The target is YiaU, a LysR family transcriptional regulator from Gammaproteobacteria. Its sequence here, which may cover only one domain, is: MTKLQLKYRELKIISVIAASENISHAATVLGIAQANVSKYLADFESKVGLKVFDRTTRQLMLTPFGTALLPYINDMLDRNEQLNNFIADYKHEKRGRVTIYAPTGIITYLSKHVIDKIKRYR

The site is made of several helices and nearby loops, and the binder is an antibody Fv. The starting design is: VH: QVQLVQSGAEVKKPGASVKVSCKASGYTFNNYLINWVRQAPRQGLEWMGMIYPEIHMIRYAQKFKDRVTMTRDTSTSTVYMELSSLRSEDTAVYYCARSHSLLNPPDRSDYWGQGTLVTVSS VL: DIVMTQTPLSLSVTPGQPASISCRSSESLLDSYGNNQLYWYLHKPGQPPQLLIYLASDRASGVPDRFSGSGSGTDFTLKISRVEAEDVGVYYCMQGIKLPITFGGGTKVEIK

Backbone model:
């Protein structure tokens, strides 16, 4: 079997559902139809072979797998935000200003090469 | 214990801006949506927008879209709402609120800040 | 925008007597999971709003069982089986199915 290829959209949808109490509110916040949120979730769950949410009751709940999964998803989403911030900062630097980059411990691994480039450019 | 502590009351002139802060404590800041709701004198509750800090996802009510900016600072667990081009009808108490999340299913409550009175007068 | 209409606008109740508040939405609040995205809040003087009922009928944590919600689709009711002095305030219904989130106009409950 090929390795799982997880998409940002899937991670975002799962994170927003967990923050939203229910799939209907998650769909509203995401700006997509309720049926599509449910479909993307079902497709993800089929792909991984495990349920993230328990939908057998009227109240949506996280499964044990879902509870264990969420920290990993949120860490990936956090890293994506840090990358976007770096790109925005780099674009600002190219307008003739040097922005001092102050990486966190998490960013340090991804940013080391980029920090070295910034130092050489200056 | 979950707390949302808002900045203090402000008096502004028409045309100015106000920035209200909402500092969260007692929970994992990034995991929950934060809503902004206001109440003008002798009026009902009015939703202004929401922010999901985890991915910096923001939704504004169309009425405020051109004048409101919502931001967050994850290092201080704080969300901000800035309303520009203030008018007398913007005089209101402004609330931040954290809703229930699936990450804490036994807690079927939301949490509200204490409110911030913004008075717009000449 | 979904319009939320509450009746009555105010309600004066003898302590210990029941109260009933109606909320009607301009569109169905029933989602594809069979849940009604309807919430009830109490706004007491000098306090922030307090969630009473979520998903039309489920009591929030710490809410006394004298509060009950019912209804489906577009018509919803909050009932207080025995009104107490601490129940004074303005009650709001809220829909969560569509942005912008909208509230009813409020029902002021007072003690006679």
């Amino acid at each position: 079997m090929t390795k799982l290829q997880l998409k940002y959209r899937e991670l975002k949808i799962i994170s927003v559902i967990a923050a939203s109490e229910n799939i209907s509110h998650a769909a509203t916040v995401l700006g997509i139809a309720q049926a599509n949120v449910s479909k993307y979730l079902a497709d993800f769950e089929s792909k991984v072979g495990l349920k993230v949410f328990d939908r057998t009751t009227r109240q949506l709940m996280l499964t044990p797998f879902g509870t264990a999964l969420l920290p990993y998803i949120n860490d990936m989403l956090d890293r994506n935000e840090q990358l976007n911030n770096f790109i925005a900062d780099y674009k600002h630097e190219k307008r003739g200003r040097v922005t001092i980059y102050a990486p966190t411990g998490i960013i340090t691994y991804l940013s080391k090469h980029v920090i070295d480039k910034i130092k050489r450019y200056r | 214990q979950v707390q949302l502590v808002q900045s203090g009351a402000e008096v502004k002139k028409p045309g100015a801006s106000v920035k209200v802060s909402c500092k969260a404590s007692g929970y994992t800041f990034n995991n929950y949506l934060i809503n902004w709701v206001r109440q003008a004198p002798r009026q009902g509750l009015e939703w202004m927008g929401m922010i999901y800090p985890e991915i910096h996802m923001i939704r504004y009510a169309q009425k405020f879209k051109d004048r409101v900016t919502m931001t967050r600072d994850t290092s201080t667990s704080t969300v901000y709402m800035e309303l520009s081009s203030l008018r007398s009808e913007d005089t209101a108490v402004y609330y931040c609120a954290r809703s229930h999340s699936l990450l804490n299913p036994p807690d079927r409550s939301d949490y509200w800040g204490q409110g911030t009175l913004v008075t717009v007068s000449s | 925008d979904i319009v939320m209409t509450q009746t009555p606008l105010s309600l004066s109740v003898t302590p210990g007597q029941p109260a009933s508040i109606s909320c009607r939405s301009s569109e169905s609040l029933l989602d594809s999971y069979g849940n009604n995205q309807l919430y009830w809040y109490l706004h007491k003087p000098g306090q922030p709003p307090q969630l009473l009922i979520y998903l039309a009928s489920d009591r929030a944590s710490g809410v006394p069982d004298r509060f009950s919600g019912s209804g489906s689709g577009t018509d919803f009711t909050l009932k207080i089986s025995r009104v107490e002095a601490e129940d004074v305030g303005v009650y709001y219904c809220m829909q969560g199915i569509k942005l912008p989130i909208t509230f009813g106009g409020g029902t002021k409950v007072e003690i006679k």

Residues are numbered sequentially along each chain, not by an antibody convention. Binder residues are marked heavy or light, and all others belong to the target. Every structure and outcome below comes from computation, and none has been measured. Each round edits the best design so far, called the parent.

In round 1, the heavy M50S variant is set against the parent, and its predicted binding is inferior. In the parent, this CDR-H2 methionine rests against target V29. Serine is much shorter and polar, so it plausibly leaves the valine uncovered, but the variant cannot be placed on the target reliably enough to check. The edit is dropped.

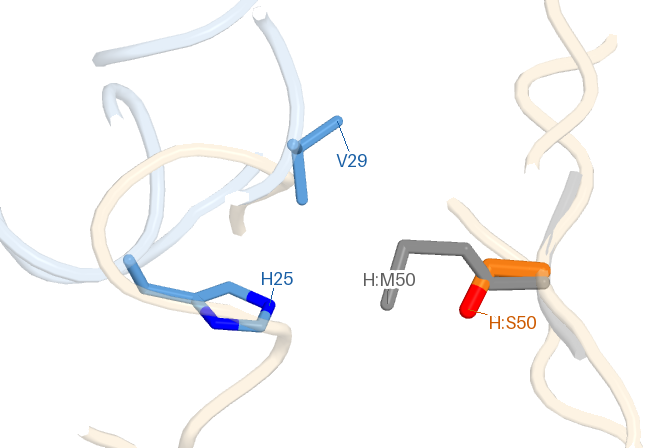
Heavy M50S is shown on the parent's pose, with the old side chain in gray, the new one in orange, and target H25 and V29 in blue. Dashes in these pictures mark polar contacts in a single prediction; the discussion ignores those that don't recur across predictions.

With heavy S101D in round 2, the design ranks below the parent in predicted binding. The CDR-H3 serine only grazes target A18 and A19. A larger, charged side chain may be hard to accommodate beside two alanines, although the variant has no dependable pose to support that inference. Serine stays.

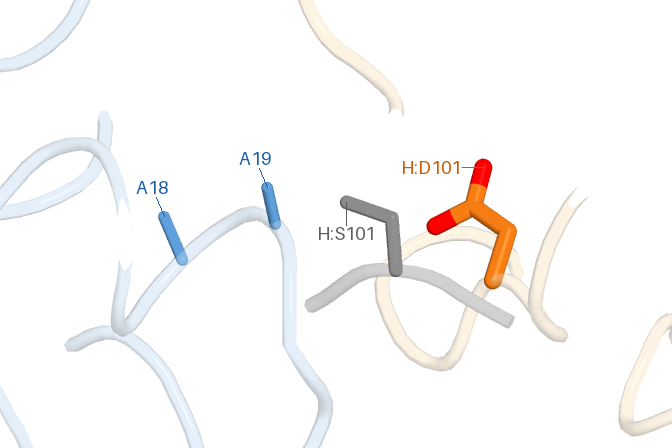
Heavy S101D is laid onto the parent's pose beside target A18 and A19.

With heavy R108I in round 3, the binder is expected to bind less tightly. This CDR-H3 arginine makes only marginal contact with target Q59, and the variant's placement is uncertain, so the contacts do not explain the loss. The positive charge may matter, or the residue may help to shape its loop. Arginine is retained.

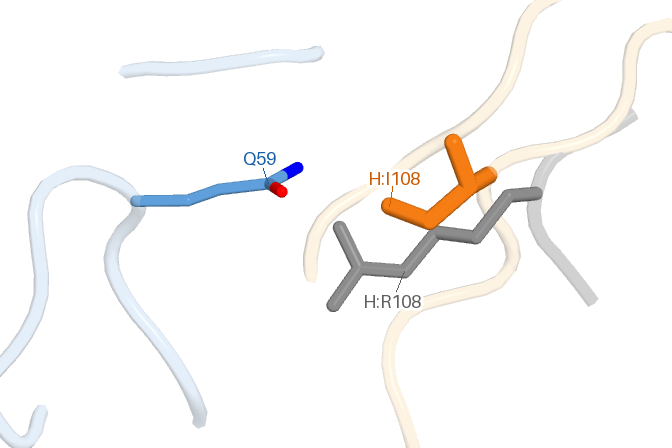
Heavy R108I is shown with target Q59.

Round 4 tries light G96I, and versus the parent this variant is predicted to be by far the stronger binder. Glycine in CDR-L3 hardly reaches target H25, whereas isoleucine packs against it. The branched hydrocarbon probably fills space beside the histidine ring that glycine leaves empty. Elsewhere, light Y33 gains contact with target Q34, while heavy H100 loses its packing against E21. The variant becomes the parent.

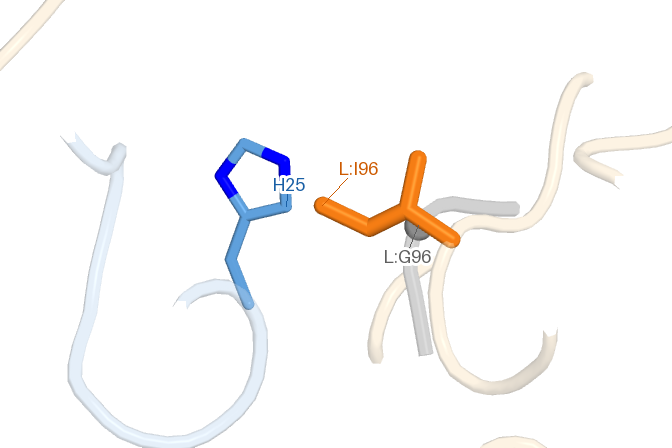
Light G96I is shown with target H25.

In round 5, light Y54L is compared with this new parent, and their modelled binding is indistinguishable. The framework tyrosine lies against target Q59 and hydrogen bonds to it, while leucine gives up both contacts and merely brushes E21. A new hydrogen bond from light D31 to target S24 may compensate, or the tyrosine may contribute little. The edit is not kept.

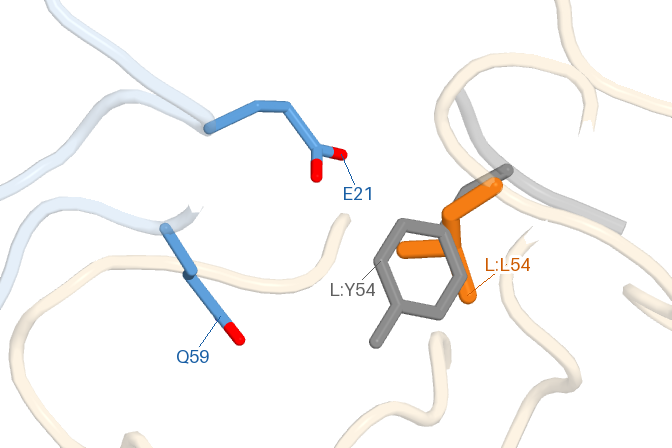
Light Y54L is shown with target E21 and Q59.

With heavy E54L in round 6, the design is predicted to rank above the parent as a binder. The CDR-H2 glutamate touches target N74 but holds its negative charge close to that of D78. Leucine keeps the N74 contact and extends along the helix to L77 and D78. Relief of repulsion and added nonpolar contact probably both help, though this edit cannot separate them.

The surroundings also adjust. Heavy H100 returns to target E21, and the backbone of light I96 gains a hydrogen bond to H25. Heavy Y52 loses its bond to the backbone of target S15, and light Q37 its packing against S24. Heavy E54L is carried forward with light G96I.

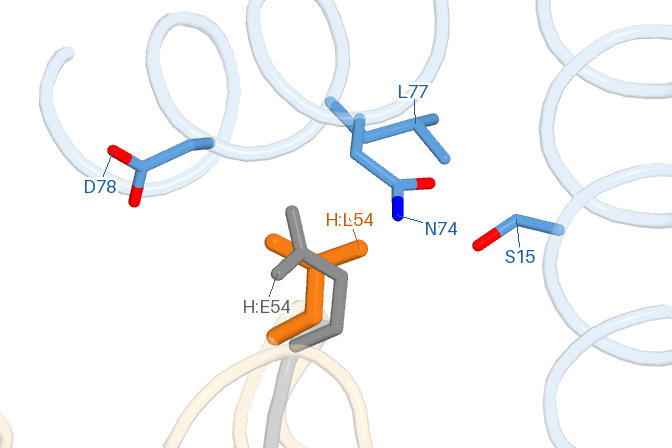
Heavy E54L is shown with target S15, N74, L77 and D78.

With heavy R59L in round 7, binding is expected to be weaker. The CDR-H2 arginine hydrogen bonds to the target backbone at V29 and L30, where a helix ends. Leucine still touches V29, but its side chain cannot donate a hydrogen bond. The exposed carbonyls of a helix end probably suit a positively charged donor better than a hydrocarbon, and the parent stands.

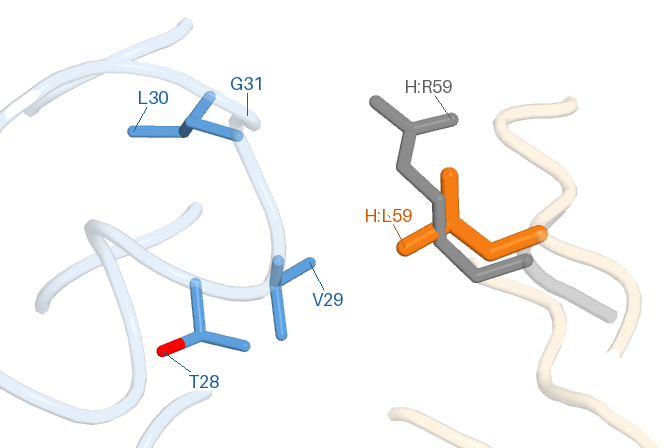
Heavy R59L is shown with target T28, V29, L30 and G31.

Versus the parent, the heavy I55Y variant of round 8 is modelled as the weaker binder. This CDR-H2 isoleucine sits against both target K12 and L77, and tyrosine keeps only K12. A compact aliphatic group seems to fit between the lysine and the leucine better than a long, flat ring does. Isoleucine remains.

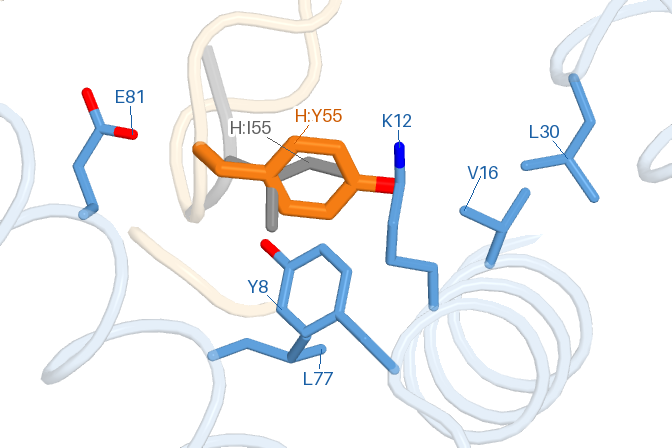
Heavy I55Y is shown among target Y8, K12, V16, L30, L77 and E81.

In round 9, light D58N is set against the parent, and their computed binding cannot be told apart. The CDR-L2 aspartate forms a salt bridge with target R58 and a hydrogen bond with Q59, whereas asparagine holds no lasting contact. These polar interactions with a loop may earn little more than the cost of displacing water. The parent is unchanged.

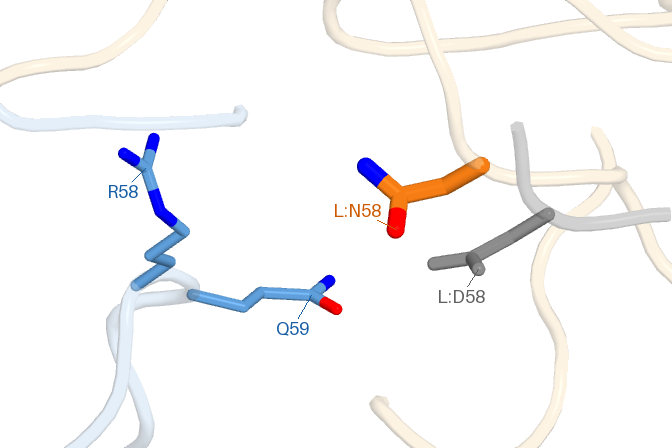
Light D58N is shown with target R58 and Q59.

With light Y33G in round 10, the design ranks alongside the parent in predicted binding. The CDR-L1 tyrosine lies against target I23 and R55, while glycine has only a faint contact with Q34. The contacts do not explain why losing a whole ring is tolerated. The edit is not adopted.

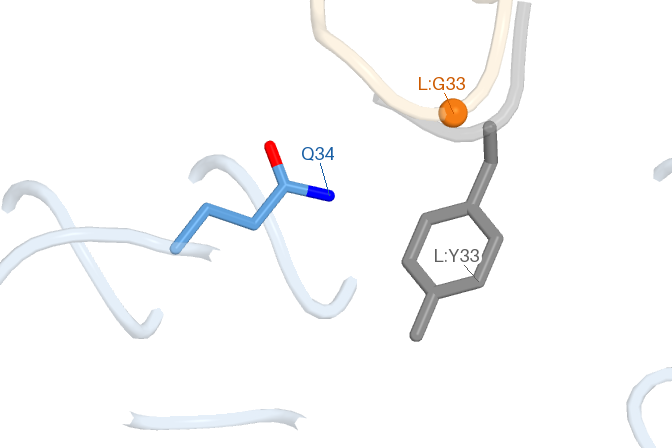
Light Y33G is shown near target Q34, with the parent laid onto the variant's pose.

With heavy M57L in round 11, the binder is expected to bind about as tightly as the parent. Methionine in CDR-H2 covers target V16 and V29, and the shorter leucine only skims them. Both side chains are nonpolar, which may be enough beside these valines even without close packing. Methionine stays.

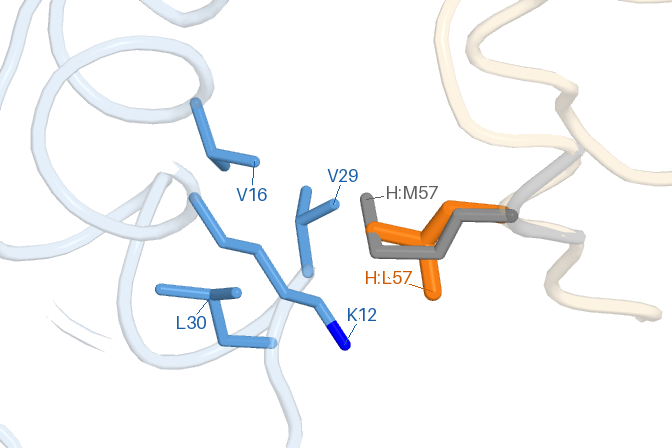
Heavy M57L is shown with target K12, V16, V29 and L30.

Versus the parent, the light N35Q variant of round 12 is predicted to be an equally good binder. The CDR-L1 asparagine rests on target R58 and hydrogen bonds to its backbone. Glutamine loses the packing but keeps the bond, which suggests that an amide of either length can serve. The edit is set aside.

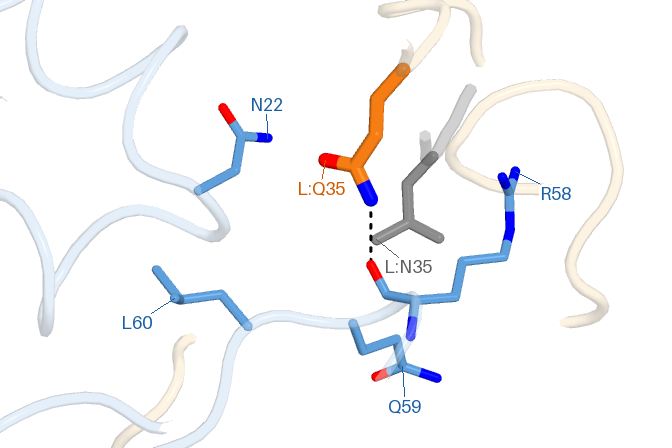
Light N35Q is shown with target N22, R58, Q59 and L60.

In round 13, heavy Y52R is compared with the parent, and its predicted binding is far inferior. The CDR-H2 tyrosine hydrogen bonds to target S15 and lies across S15, V16 and A19. Arginine bonds to both the side chain and the backbone of S15, yet packs only against A19. Heavy L33 also loses contact with target A19, and light I96 its backbone bond to H25, while heavy P105 gains contact with M61 and light Q37 with S24. The likely reading is that this largely nonpolar helix face favors the cover of a ring, for which extra hydrogen bonding from a charged group is a poor exchange. Tyrosine is retained.

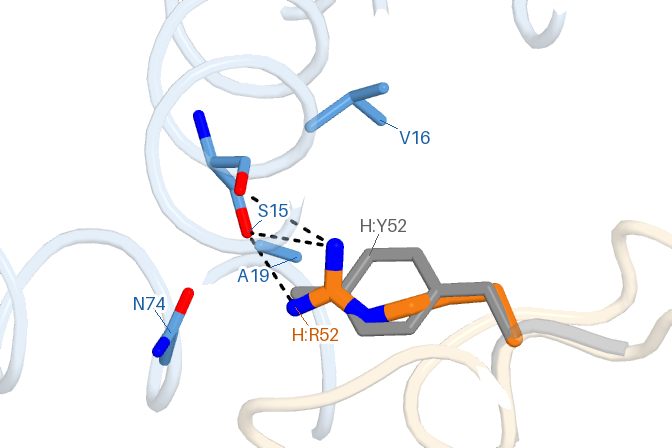
Heavy Y52R is shown with target S15, V16, A19 and N74.

With light Q37A in round 14, the design is computed to rank level with the parent as a binder. The CDR-L1 glutamine hydrogen bonds to target N22, and alanine makes no persistent contact. The backbone bond from light I96 to target H25 also disappears, so neither bond appears essential. The parent stays as it is.

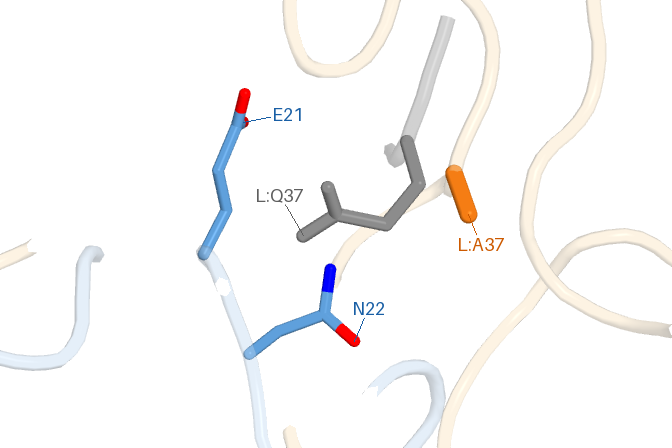
Light Q37A is shown with target E21 and N22.

With heavy H56N in round 15, binding is expected to be about as tight as before. Either side chain at this CDR-H2 position scarcely meets target E81, suggesting a peripheral role. Heavy H100 gains a hydrogen bond to target E21, and light N35 loses its bond to the R58 backbone. The edit is not carried forward.

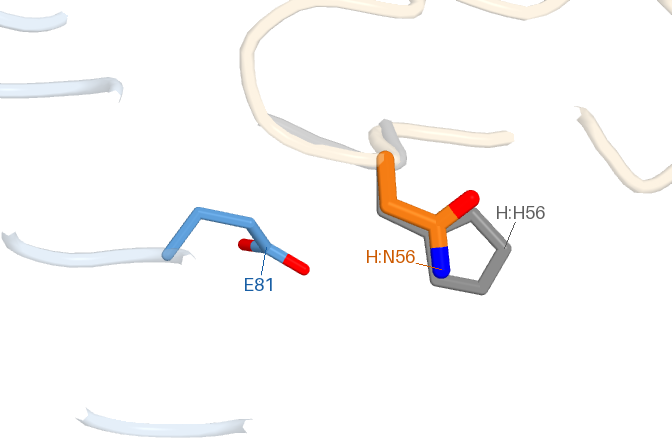
Heavy H56N is shown with target E81.

Versus the parent, the light Q37L variant of round 16 is predicted to be the stronger binder. Leucine packs against target N22 in place of glutamine's hydrogen bond. Light D31 now bonds to N22, and heavy H100 to target E21. Since alanine also removes the amide but brings no gain, the benefit probably comes from leucine's nonpolar bulk, perhaps helped by a neighbor taking over the polar role. The edit is kept.

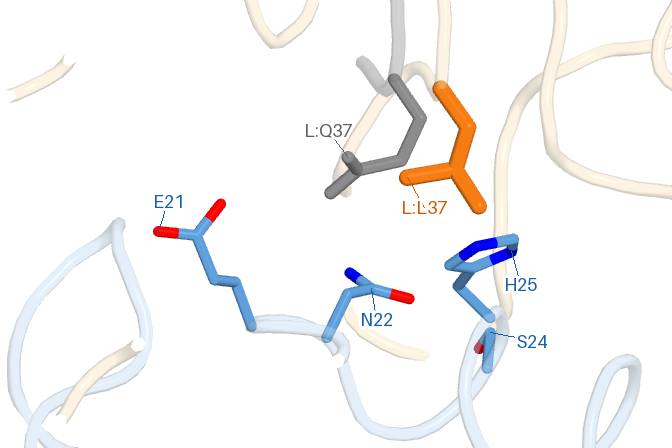
Light Q37L is shown with target E21, N22, S24 and H25.

The best design overall is light G96I + heavy E54L + light Q37L. Its interface is modelled with confidence, and its predicted binding is far better than that of the start. Its sequence is: VH: QVQLVQSGAEVKKPGASVKVSCKASGYTFNNYLINWVRQAPRQGLEWMGMIYPLIHMIRYAQKFKDRVTMTRDTSTSTVYMELSSLRSEDTAVYYCARSHSLLNPPDRSDYWGQGTLVTVSS VL: DIVMTQTPLSLSVTPGQPASISCRSSESLLDSYGNNLLYWYLHKPGQPPQLLIYLASDRASGVPDRFSGSGSGTDFTLKISRVEAEDVGVYYCMQIIKLPITFGGGTKVEIK

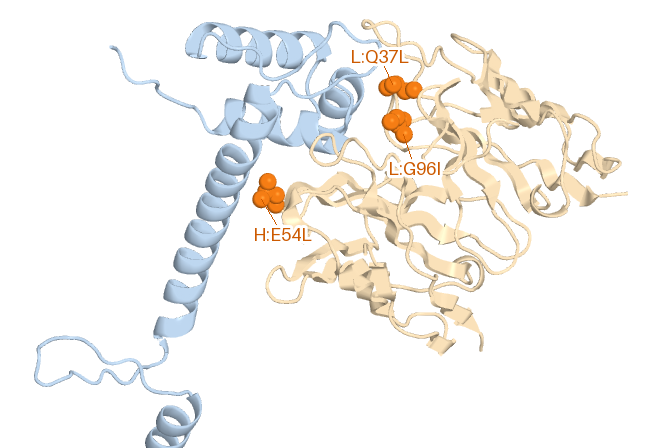
The whole final complex is shown with the target in pale blue, the binder in pale orange, and the side chains that differ from the start as orange spheres.

Against this target, the predictions favor aliphatic side chains of moderate size at three positions: isoleucine at light 96 against target H25, which gives the largest gain, leucine at heavy 54 along N74, L77 and D78, and leucine at light 37 against N22. Even polar target residues can thus offer useful packing surfaces. The predictions also favor a tyrosine ring at heavy 52 over target S15, V16 and A19, a compact branched residue at heavy 55 between K12 and L77, methionine at heavy 50 against V29, and an arginine donor at heavy 59 for the backbone of V29 and L30.

In CDR-H3, they favor keeping the small heavy S101, which in the final model hydrogen bonds to target A18 and E21, and the positive heavy R108, which there forms a salt bridge with E21. Heavy L102 lies among target A18, E21, F53, L60 and L62, but no edit tests its importance. Light 33, 35, 54 and 58 and heavy 56 and 57 each tolerate the single edit tried. What the predictions disfavor is an acid close to target D78 or at heavy 101, an unfilled space beside H25, a hydrocarbon in place of the donor at the helix end, and especially arginine in place of the ring that covers S15, V16 and A19.